The starting design is a 65-residue minibinder with three helices, and the prediction finds no settled way for it to sit on its target. That target is a type-4 uracil-DNA glycosylase from candidate-phyla bacteria, an enzyme of the kind that removes uracil from DNA.

The target sequence is MTQKDKEEALRLLTEEQLPIVAAASDLHKTAKQVVPGDGNADAEVMFIGEAPGAKEDETGKPFMGAAGKFLNELLGSIGLQREDIFIANCIKHRPPENRDPLPEEITAYAPWLQRQIDIIDPKIIVTLGRFSMEFVLGPGFSISKIHGQAQSIARASLPAGRQVVMPMYHPAAALYSGKLRPVLLADFQKIPKAIELIKNPPKMETSTEGSKEADLQQRLL

The starting binder is MESPQDFRRRLARRILAIREERGLPDISDDELDDDVRHVRAIREAFGHDPRDLALALELFRRYLQ

Here is the predicted structure of the unmutated complex.
């Protein structure tokens, strides 16, 4: 798919999904508007957060508050801008009072995010915070243990294919913690290295596909 | 089992109590919602128990000075 084809597919996906989530969830009743995501439809890096807050609800764009400003700084540290990447949230409408999403809301919005991932087809997904990490990787992971470490998951649209996912702390946590700011800066440096390794994998020895995947994950550490 | 809305409201009361202790001016609902979001993010970064707010609120208190 061309970038223009991906842009049109994302637009049509939003039109398709809005009535579906409205039938399965009440979030649209209190949100000012949908926040489907923004950026380069053909991006190599897709960032996934939790849900829109007040600023995102008002503007229709993800990560527009103080956490979004810091995210721009982190992108700049690795030579990227918003126009180079794609940003979305797991939940596309602001929960009332910024409460945690409900299980039925997660279920309603999950297919929409999966379709966005399939259309964009990124080299790497970066999850921002515990919620999006669990949404993408499933339960049983600890962000303090795996932040900045590449994970590999099956992607349903690619029966033999794998998706690289790198969990990270949410930028909001680092705004006010001097200890987390350098952790996020260091973890962000791993993104371009991971993309390069995915695009130019090590020379394959006599080993199987499973051995190649394990070797790739080791080198991304 | 505490609902997400009840948890959010309990967290907001704790934030407002901290602000009152410090003699800080009133804030808007949107500003309070931002503080709620920040404390949740701090808890998720440092806490292993999602119900343990003590560390997150202490770090938030230090941020307010």

All the structures and binding effects here are computed, not measured. Each trial modifies the best design so far, which we call the parent.

The first trial is His38Asn + Ile42Leu, a turn apart on the binder's second helix. With no reliable pose for the parent, neither old residue has contacts we can assign. As a result of the pair, predicted affinity increases, and the variant becomes the parent. The binder now has a defined seat: Asn38 lies against target Ala172, Leu175 and Tyr176 and hydrogen-bonds to the tyrosine, while Leu42 rests on target Ala173 and Tyr176. A compact amide and a differently branched hydrocarbon may suit this largely nonpolar patch, though we cannot separate their contributions.

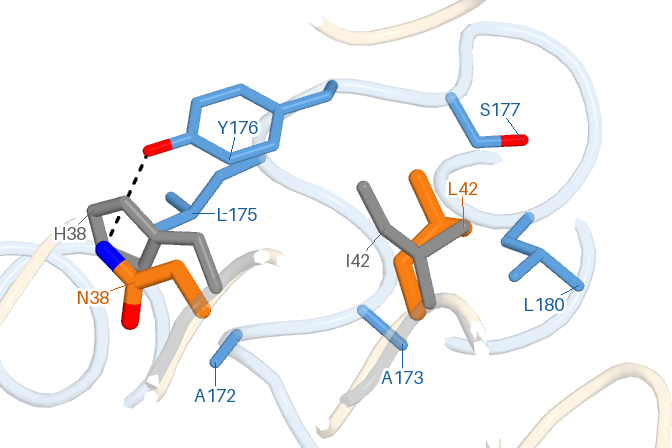
His38Asn + Ile42Leu near target Ala172, Ala173, Leu175 and Tyr176, with old side chains in gray, new ones in orange and target residues in blue. Throughout, dashed lines are the polar contacts of just the one model drawn; only those that persist from model to model count as bonds in the text.

Next is Arg40Tyr, on the same helix. The arginine forms salt bridges with target Glu50 and Asp100 and leans against the latter. The Arg40Tyr variant is predicted to be a far weaker binder than the parent. It no longer docks convincingly, presumably because a neutral ring cannot replace a positive charge between the carboxylates.

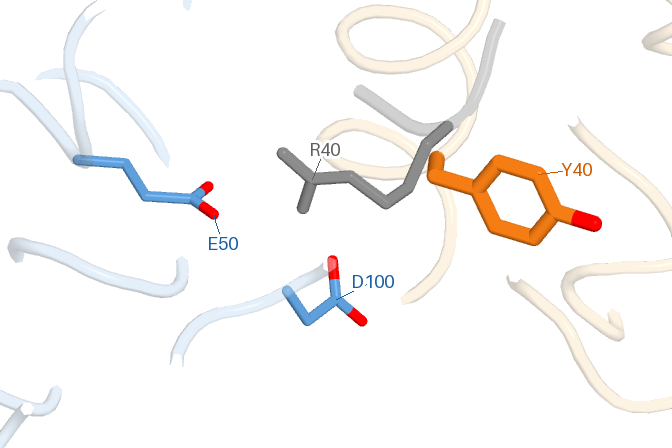
Arg40Tyr beside target Glu50 and Asp100.

Arg40Ala replaces that same partner of target Glu50 and Asp100 with a methyl group. Judged against the parent, the variant's modelled hold on the target is far looser, and again no dependable pose emerges. Since a large and a small neutral residue fare alike, the likely cause is loss of the arginine's interactions rather than crowding. Arg40 stays.

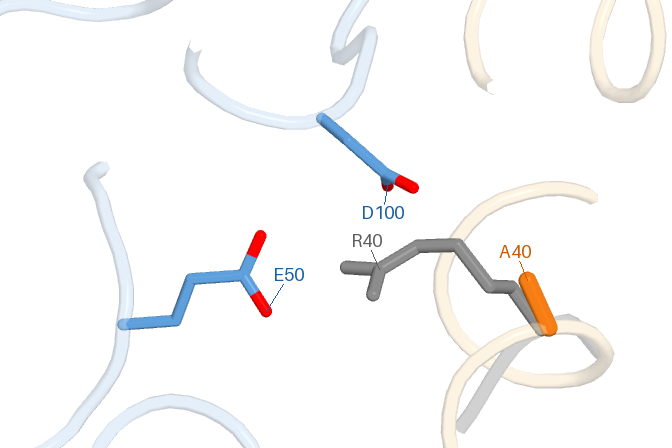
Arg40Ala, laid onto the parent's pose, with target Glu50 and Asp100.

A turn further along comes Glu44Asp. The glutamate pairs with target Arg130 but also lies close to the like charges of target Glu50 and Asp100. Glu44Asp makes for a far better predicted binder and is carried forward. Asp44 keeps the salt bridge and nestles against Arg130, without the close approach to the acids. Binder Arg40 also gains a hydrogen bond to the backbone of target Asn98. Removing a methylene probably preserves the attraction while easing the repulsion.

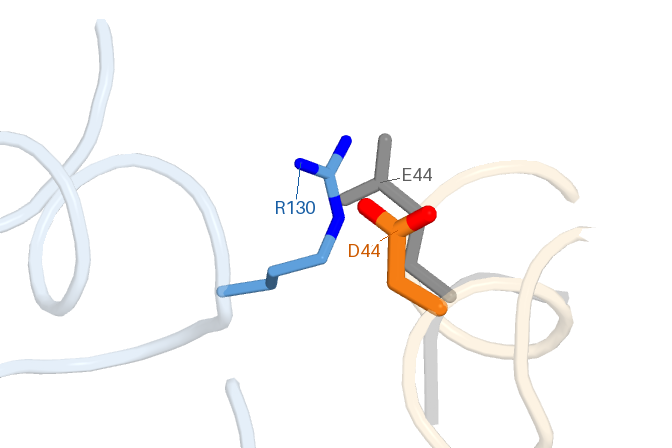
Glu44Asp next to target Arg130.

Asp33Ser + Arg40Lys changes two charged residues of the second helix. Asp33 makes a salt bridge to target Arg94 and contacts Glu97 and Asn98, while Arg40 engages target Glu50, Asp100 and the Asn98 backbone. In the model, the pair renders the binder much less sticky, and it is dropped. Ser33 hydrogen-bonds to Arg94 and Asn98 but offers no charge, and Lys40 bridges only to Asp100. Binder Pro4 and Gln5 lose contacts too. Lysine probably cannot span the site as a broad guanidinium does, although the serine may share the blame.

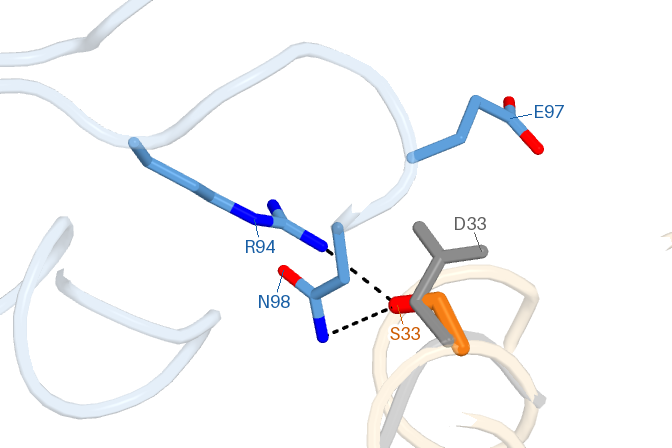
Asp33Ser with target Arg94, Glu97 and Asn98.

Pro4Asn + Asp34Val + Ala45Phe + Phe60Trp involves all three helices. In the parent, Pro4 sits on target Asp100 and Leu102, Asp34 grazes target Ala54 and Asn98, Ala45 meets target Tyr169, and Phe60 meets target Tyr176. Predicted binding under these substitutions is severely impaired, so the parent stands. The variant has no trustworthy pose to inspect. Larger rings could crowd the target's tyrosines, but any of the four changes might be responsible.

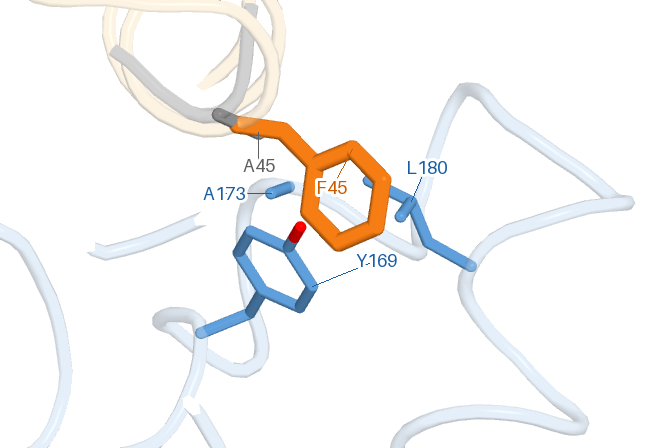
Ala45Phe, laid onto the parent's pose, near target Tyr169, Ala173 and Leu180.

Phe7Leu alters a first-helix residue that just brushes target Asp100. With this substitution, computed affinity holds about level, and the parent is kept. Leucine makes the same glancing contact, which suggests that the aromatic ring contributes little to the interface.

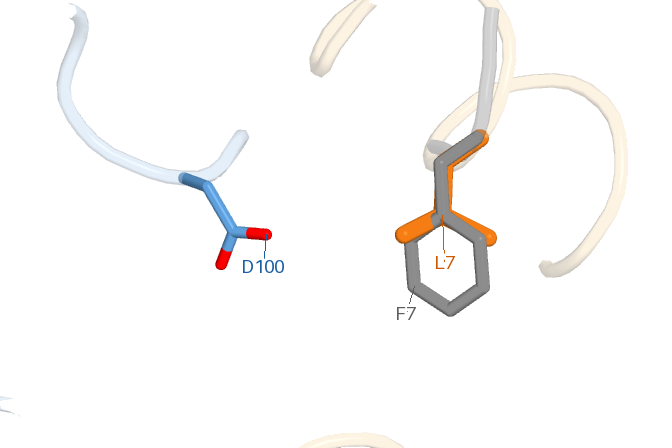
Phe7Leu near target Asp100.

Ala45Ser + Phe60Ile changes the residues resting on target Tyr169 and Tyr176, from the second and third helices respectively. This variant is expected to be a far weaker binder than the parent and is set aside. Both new side chains still touch their tyrosines, so the local contacts do not explain the size of the drop. Further off, binder Pro4 loses target Asp100 and Leu102, and binder Gln5 loses target Arg99, perhaps reflecting a change in how the bundle sits.

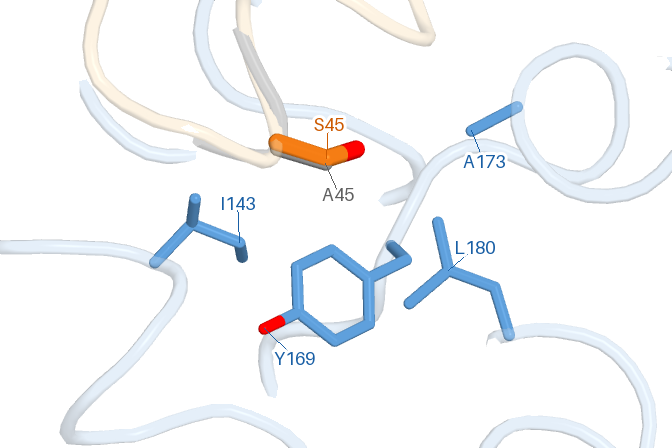
Ala45Ser among target Ile143, Tyr169, Ala173 and Leu180.

In Asp33Glu + Asn38Tyr, both side chains grow. Asp33 contacts target Arg94, Glu97 and Asn98, and Asn38 touches target Ala172 and hydrogen-bonds to Tyr176. Compared with the parent's, the variant's predicted grip is looser, and it is not retained. Glu33 keeps the Arg94 salt bridge but gives up Glu97 and a backbone hydrogen bond with Asn98. Tyr38 lies on Ala173 and Tyr176 without a hydrogen bond, and binder Asp30 loses target Ala54 and Arg94. The shorter residues seem to place their polar groups better.

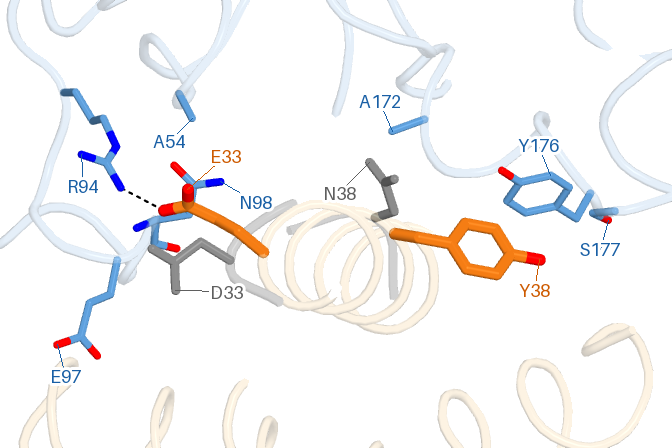
Asp33Glu + Asn38Tyr with target Arg94, Glu97, Asn98, Ala172 and Tyr176.

Arg37Lys + Leu42Ser stays on the second helix. Arg37 hydrogen-bonds to the backbone of target Ala51 and Pro52 and lies along Asn98, while Leu42 covers target Ala173 and Tyr176. The pair makes for a worse binder in the prediction and is left behind. The pose shifts: Lys37 keeps the bond to Ala51 but not Pro52, Ser42 meets target Tyr169 and the His170 backbone, and binder Pro4 and Gln5 lose contacts. Both lysine's more limited hydrogen bonding and the loss of leucine's nonpolar bulk could contribute.

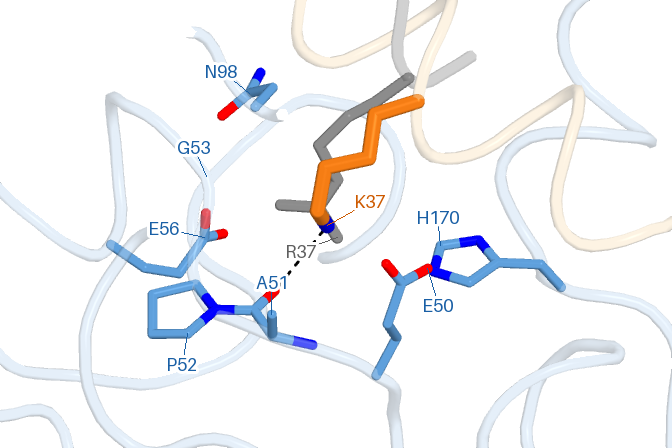
Arg37Lys by target Ala51, Pro52 and Asn98.

Asp34Thr + Arg37Ile replaces a residue at the fringe of target Ala54 and Asn98, along with the arginine that reaches the target backbone at Ala51 and Pro52. Modelled binding is greatly impaired, and the parent remains. The variant cannot be placed with confidence. An isoleucine side chain cannot donate hydrogen bonds, and two beta-branched residues may also unsettle the helix.

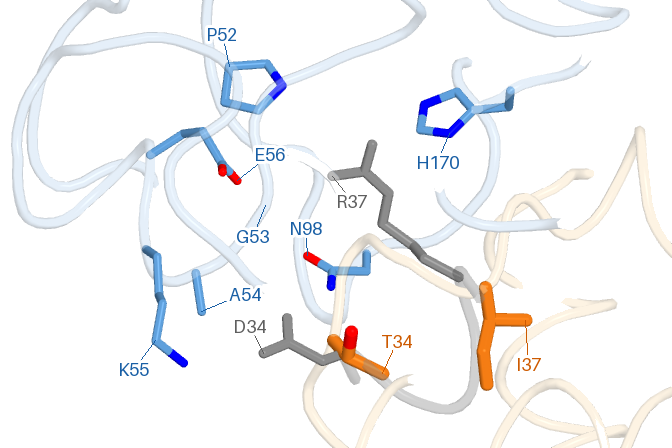
Asp34Thr + Arg37Ile, laid onto the parent's pose, near target Pro52, Ala54 and Asn98.

In Asp35Gln + Phe46Ala, also on the second helix, the aspartate hydrogen-bonds to target Tyr176 and the phenylalanine has no consistent target partner. As a result of these substitutions, predicted affinity increases, and both pass into the parent. Gln35 only skims Tyr176, Ala46 has no regular contact either, and binder Leu42 loses its contact with Tyr176. The contacts do not account for the gain, which may arise within the binder itself.

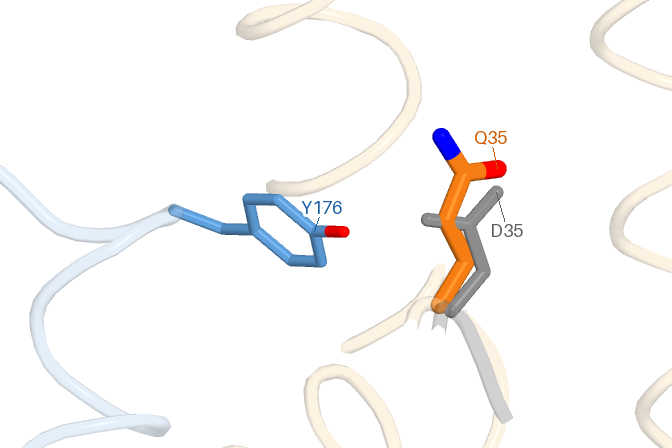
Asp35Gln beside target Tyr176.

Arg9Asp + Leu11Ile takes us to the first helix, where Arg9 forms a salt bridge with target Glu97 and Leu11 makes no lasting target contact. The variant is computed to be a stronger binder than the parent and replaces it. That is surprising, because Asp9 puts a negative charge near Glu97, and binder Asp44 now approaches target Glu50. However, binder Arg43 gains a salt bridge to target Asp100, and Leu42 returns to target Tyr176. These distant gains may outweigh the cost, but neither substitution can be credited alone.

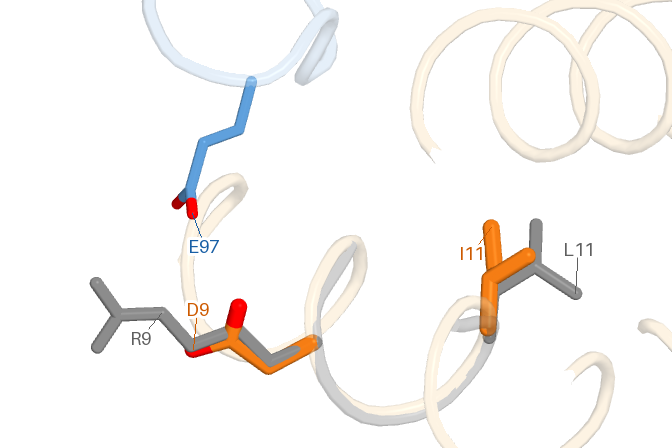
Arg9Asp + Leu11Ile with target Glu97.

Arg22Val + Leu59Glu combines a first-helix position that has no regular target contact with a third-helix one that lightly touches target Tyr176 and Ser177. The variant's predicted hold is neither appreciably firmer nor looser, so the parent is unchanged. Glu59 hydrogen-bonds to Ser177, while binder Leu42 loses target Ala173 and Tyr176 and binder Arg43 loses its bridge to target Asp100. The gain and losses may roughly cancel.

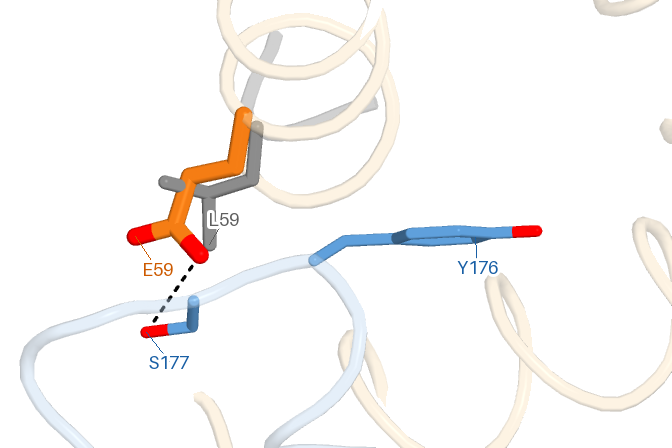
Leu59Glu near target Tyr176 and Ser177.

Asp30Phe + Arg40Glu returns to the second helix. Asp30 rests on target Ala54 and pairs with Arg94, and Arg40 bridges target Glu50 and Asp100. The combination makes for a far worse predicted binder and is discarded. No credible pose remains. A carboxylate facing the target's acids should be repelled, consistent with every other replacement of Arg40, although losing the Asp30 salt bridge may add to the damage.

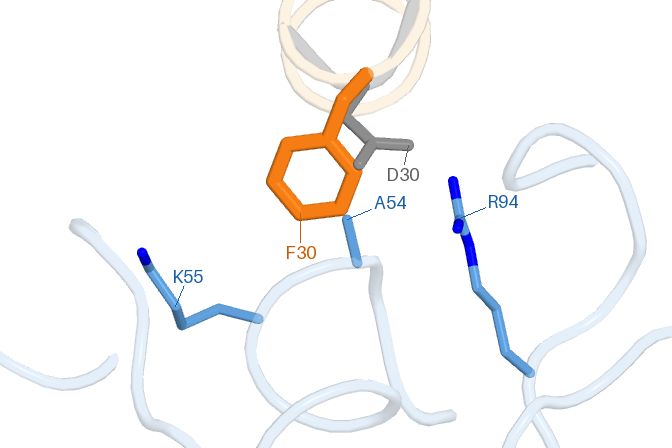
Asp30Phe, laid onto the parent's pose, with target Ala54, Lys55 and Arg94.

Phe7Leu + Leu24Lys + Ala41Ile + Leu59Glu is spread across the binder. Phe7 grazes target Asp100, Leu24 is in a loop with no stable target contact, Ala41 sits on target Ala172 and Ala173, and Leu59 brushes target Tyr176 and Ser177. Together the substitutions render the binder stickier in the model, and all four are kept. Ile41 extends the alanine's contacts to target His170 and Glu59 lies against Ser177, while Leu7 stays marginal and Lys24 finds no partner. Binder Arg37 recovers a hydrogen bond to the backbone of target Pro52, though Leu42 leaves target Ala173 and Tyr176. Since Phe7Leu and the pair containing Leu59Glu changed little earlier, fuller packing by Ile41 is a plausible explanation, but no variant isolates it.

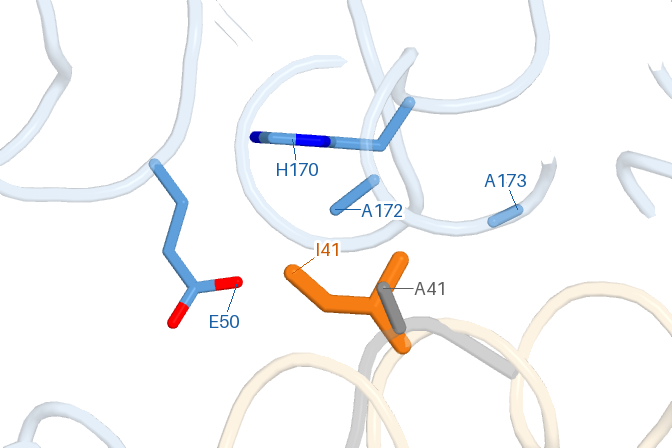
Ala41Ile among target Glu50, His170, Ala172 and Ala173.

This variant is the best design overall, with a confidently modelled interface and far better predicted binding than the start. It carries Phe7Leu + Arg9Asp + Leu11Ile + Leu24Lys + Asp35Gln + His38Asn + Ala41Ile + Ile42Leu + Glu44Asp + Phe46Ala + Leu59Glu.

Its sequence is MESPQDLRDRIARRILAIREERGKPDISDDELDDQVRNVRILRDAAGHDPRDLALALEEFRRYLQ

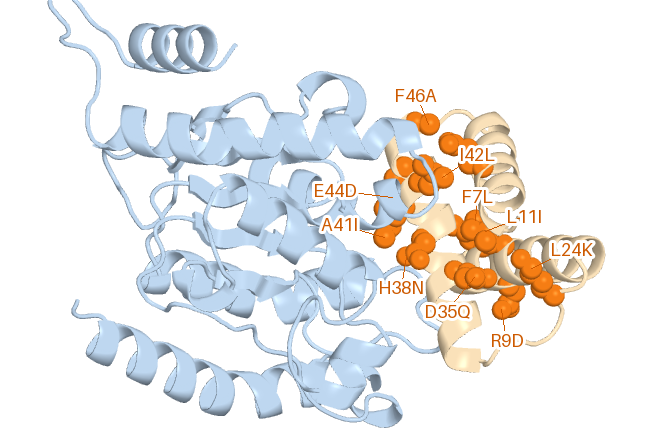
The whole final complex, with the target in pale blue, the binder in pale orange and side chains that differ from the start as orange spheres.

Against this target, the predictions favor a binder whose second helix carries the interface with charges of well-matched length. The clearest preferences are arginine at binder position 40, between target Glu50 and Asp100, and aspartate over glutamate at 44, against target Arg130. Evidence from combined substitutions also supports aspartates at binder positions 30 and 33 for target Arg94, and arginine at 37 for the target backbone at Ala51 and Pro52.

Along the target stretch from Tyr169 to Ser177, the favored binder offers a small amide at 38, aliphatic side chains at 41 and 42, alanine at 45 and phenylalanine at 60, though none of these was tested alone. It also keeps the start of its first helix against the target loop from Glu97 to Leu102, where lost contacts repeatedly accompany weaker predicted binding. Binder positions 7, 22 and 59 appear tolerant. The changes to avoid, according to the predictions, are replacing Arg40 above all, assuming lysine can stand in for either interface arginine at 37 or 40, and lengthening the short polar side chains at 33, 38 and 44 that already reach their partners.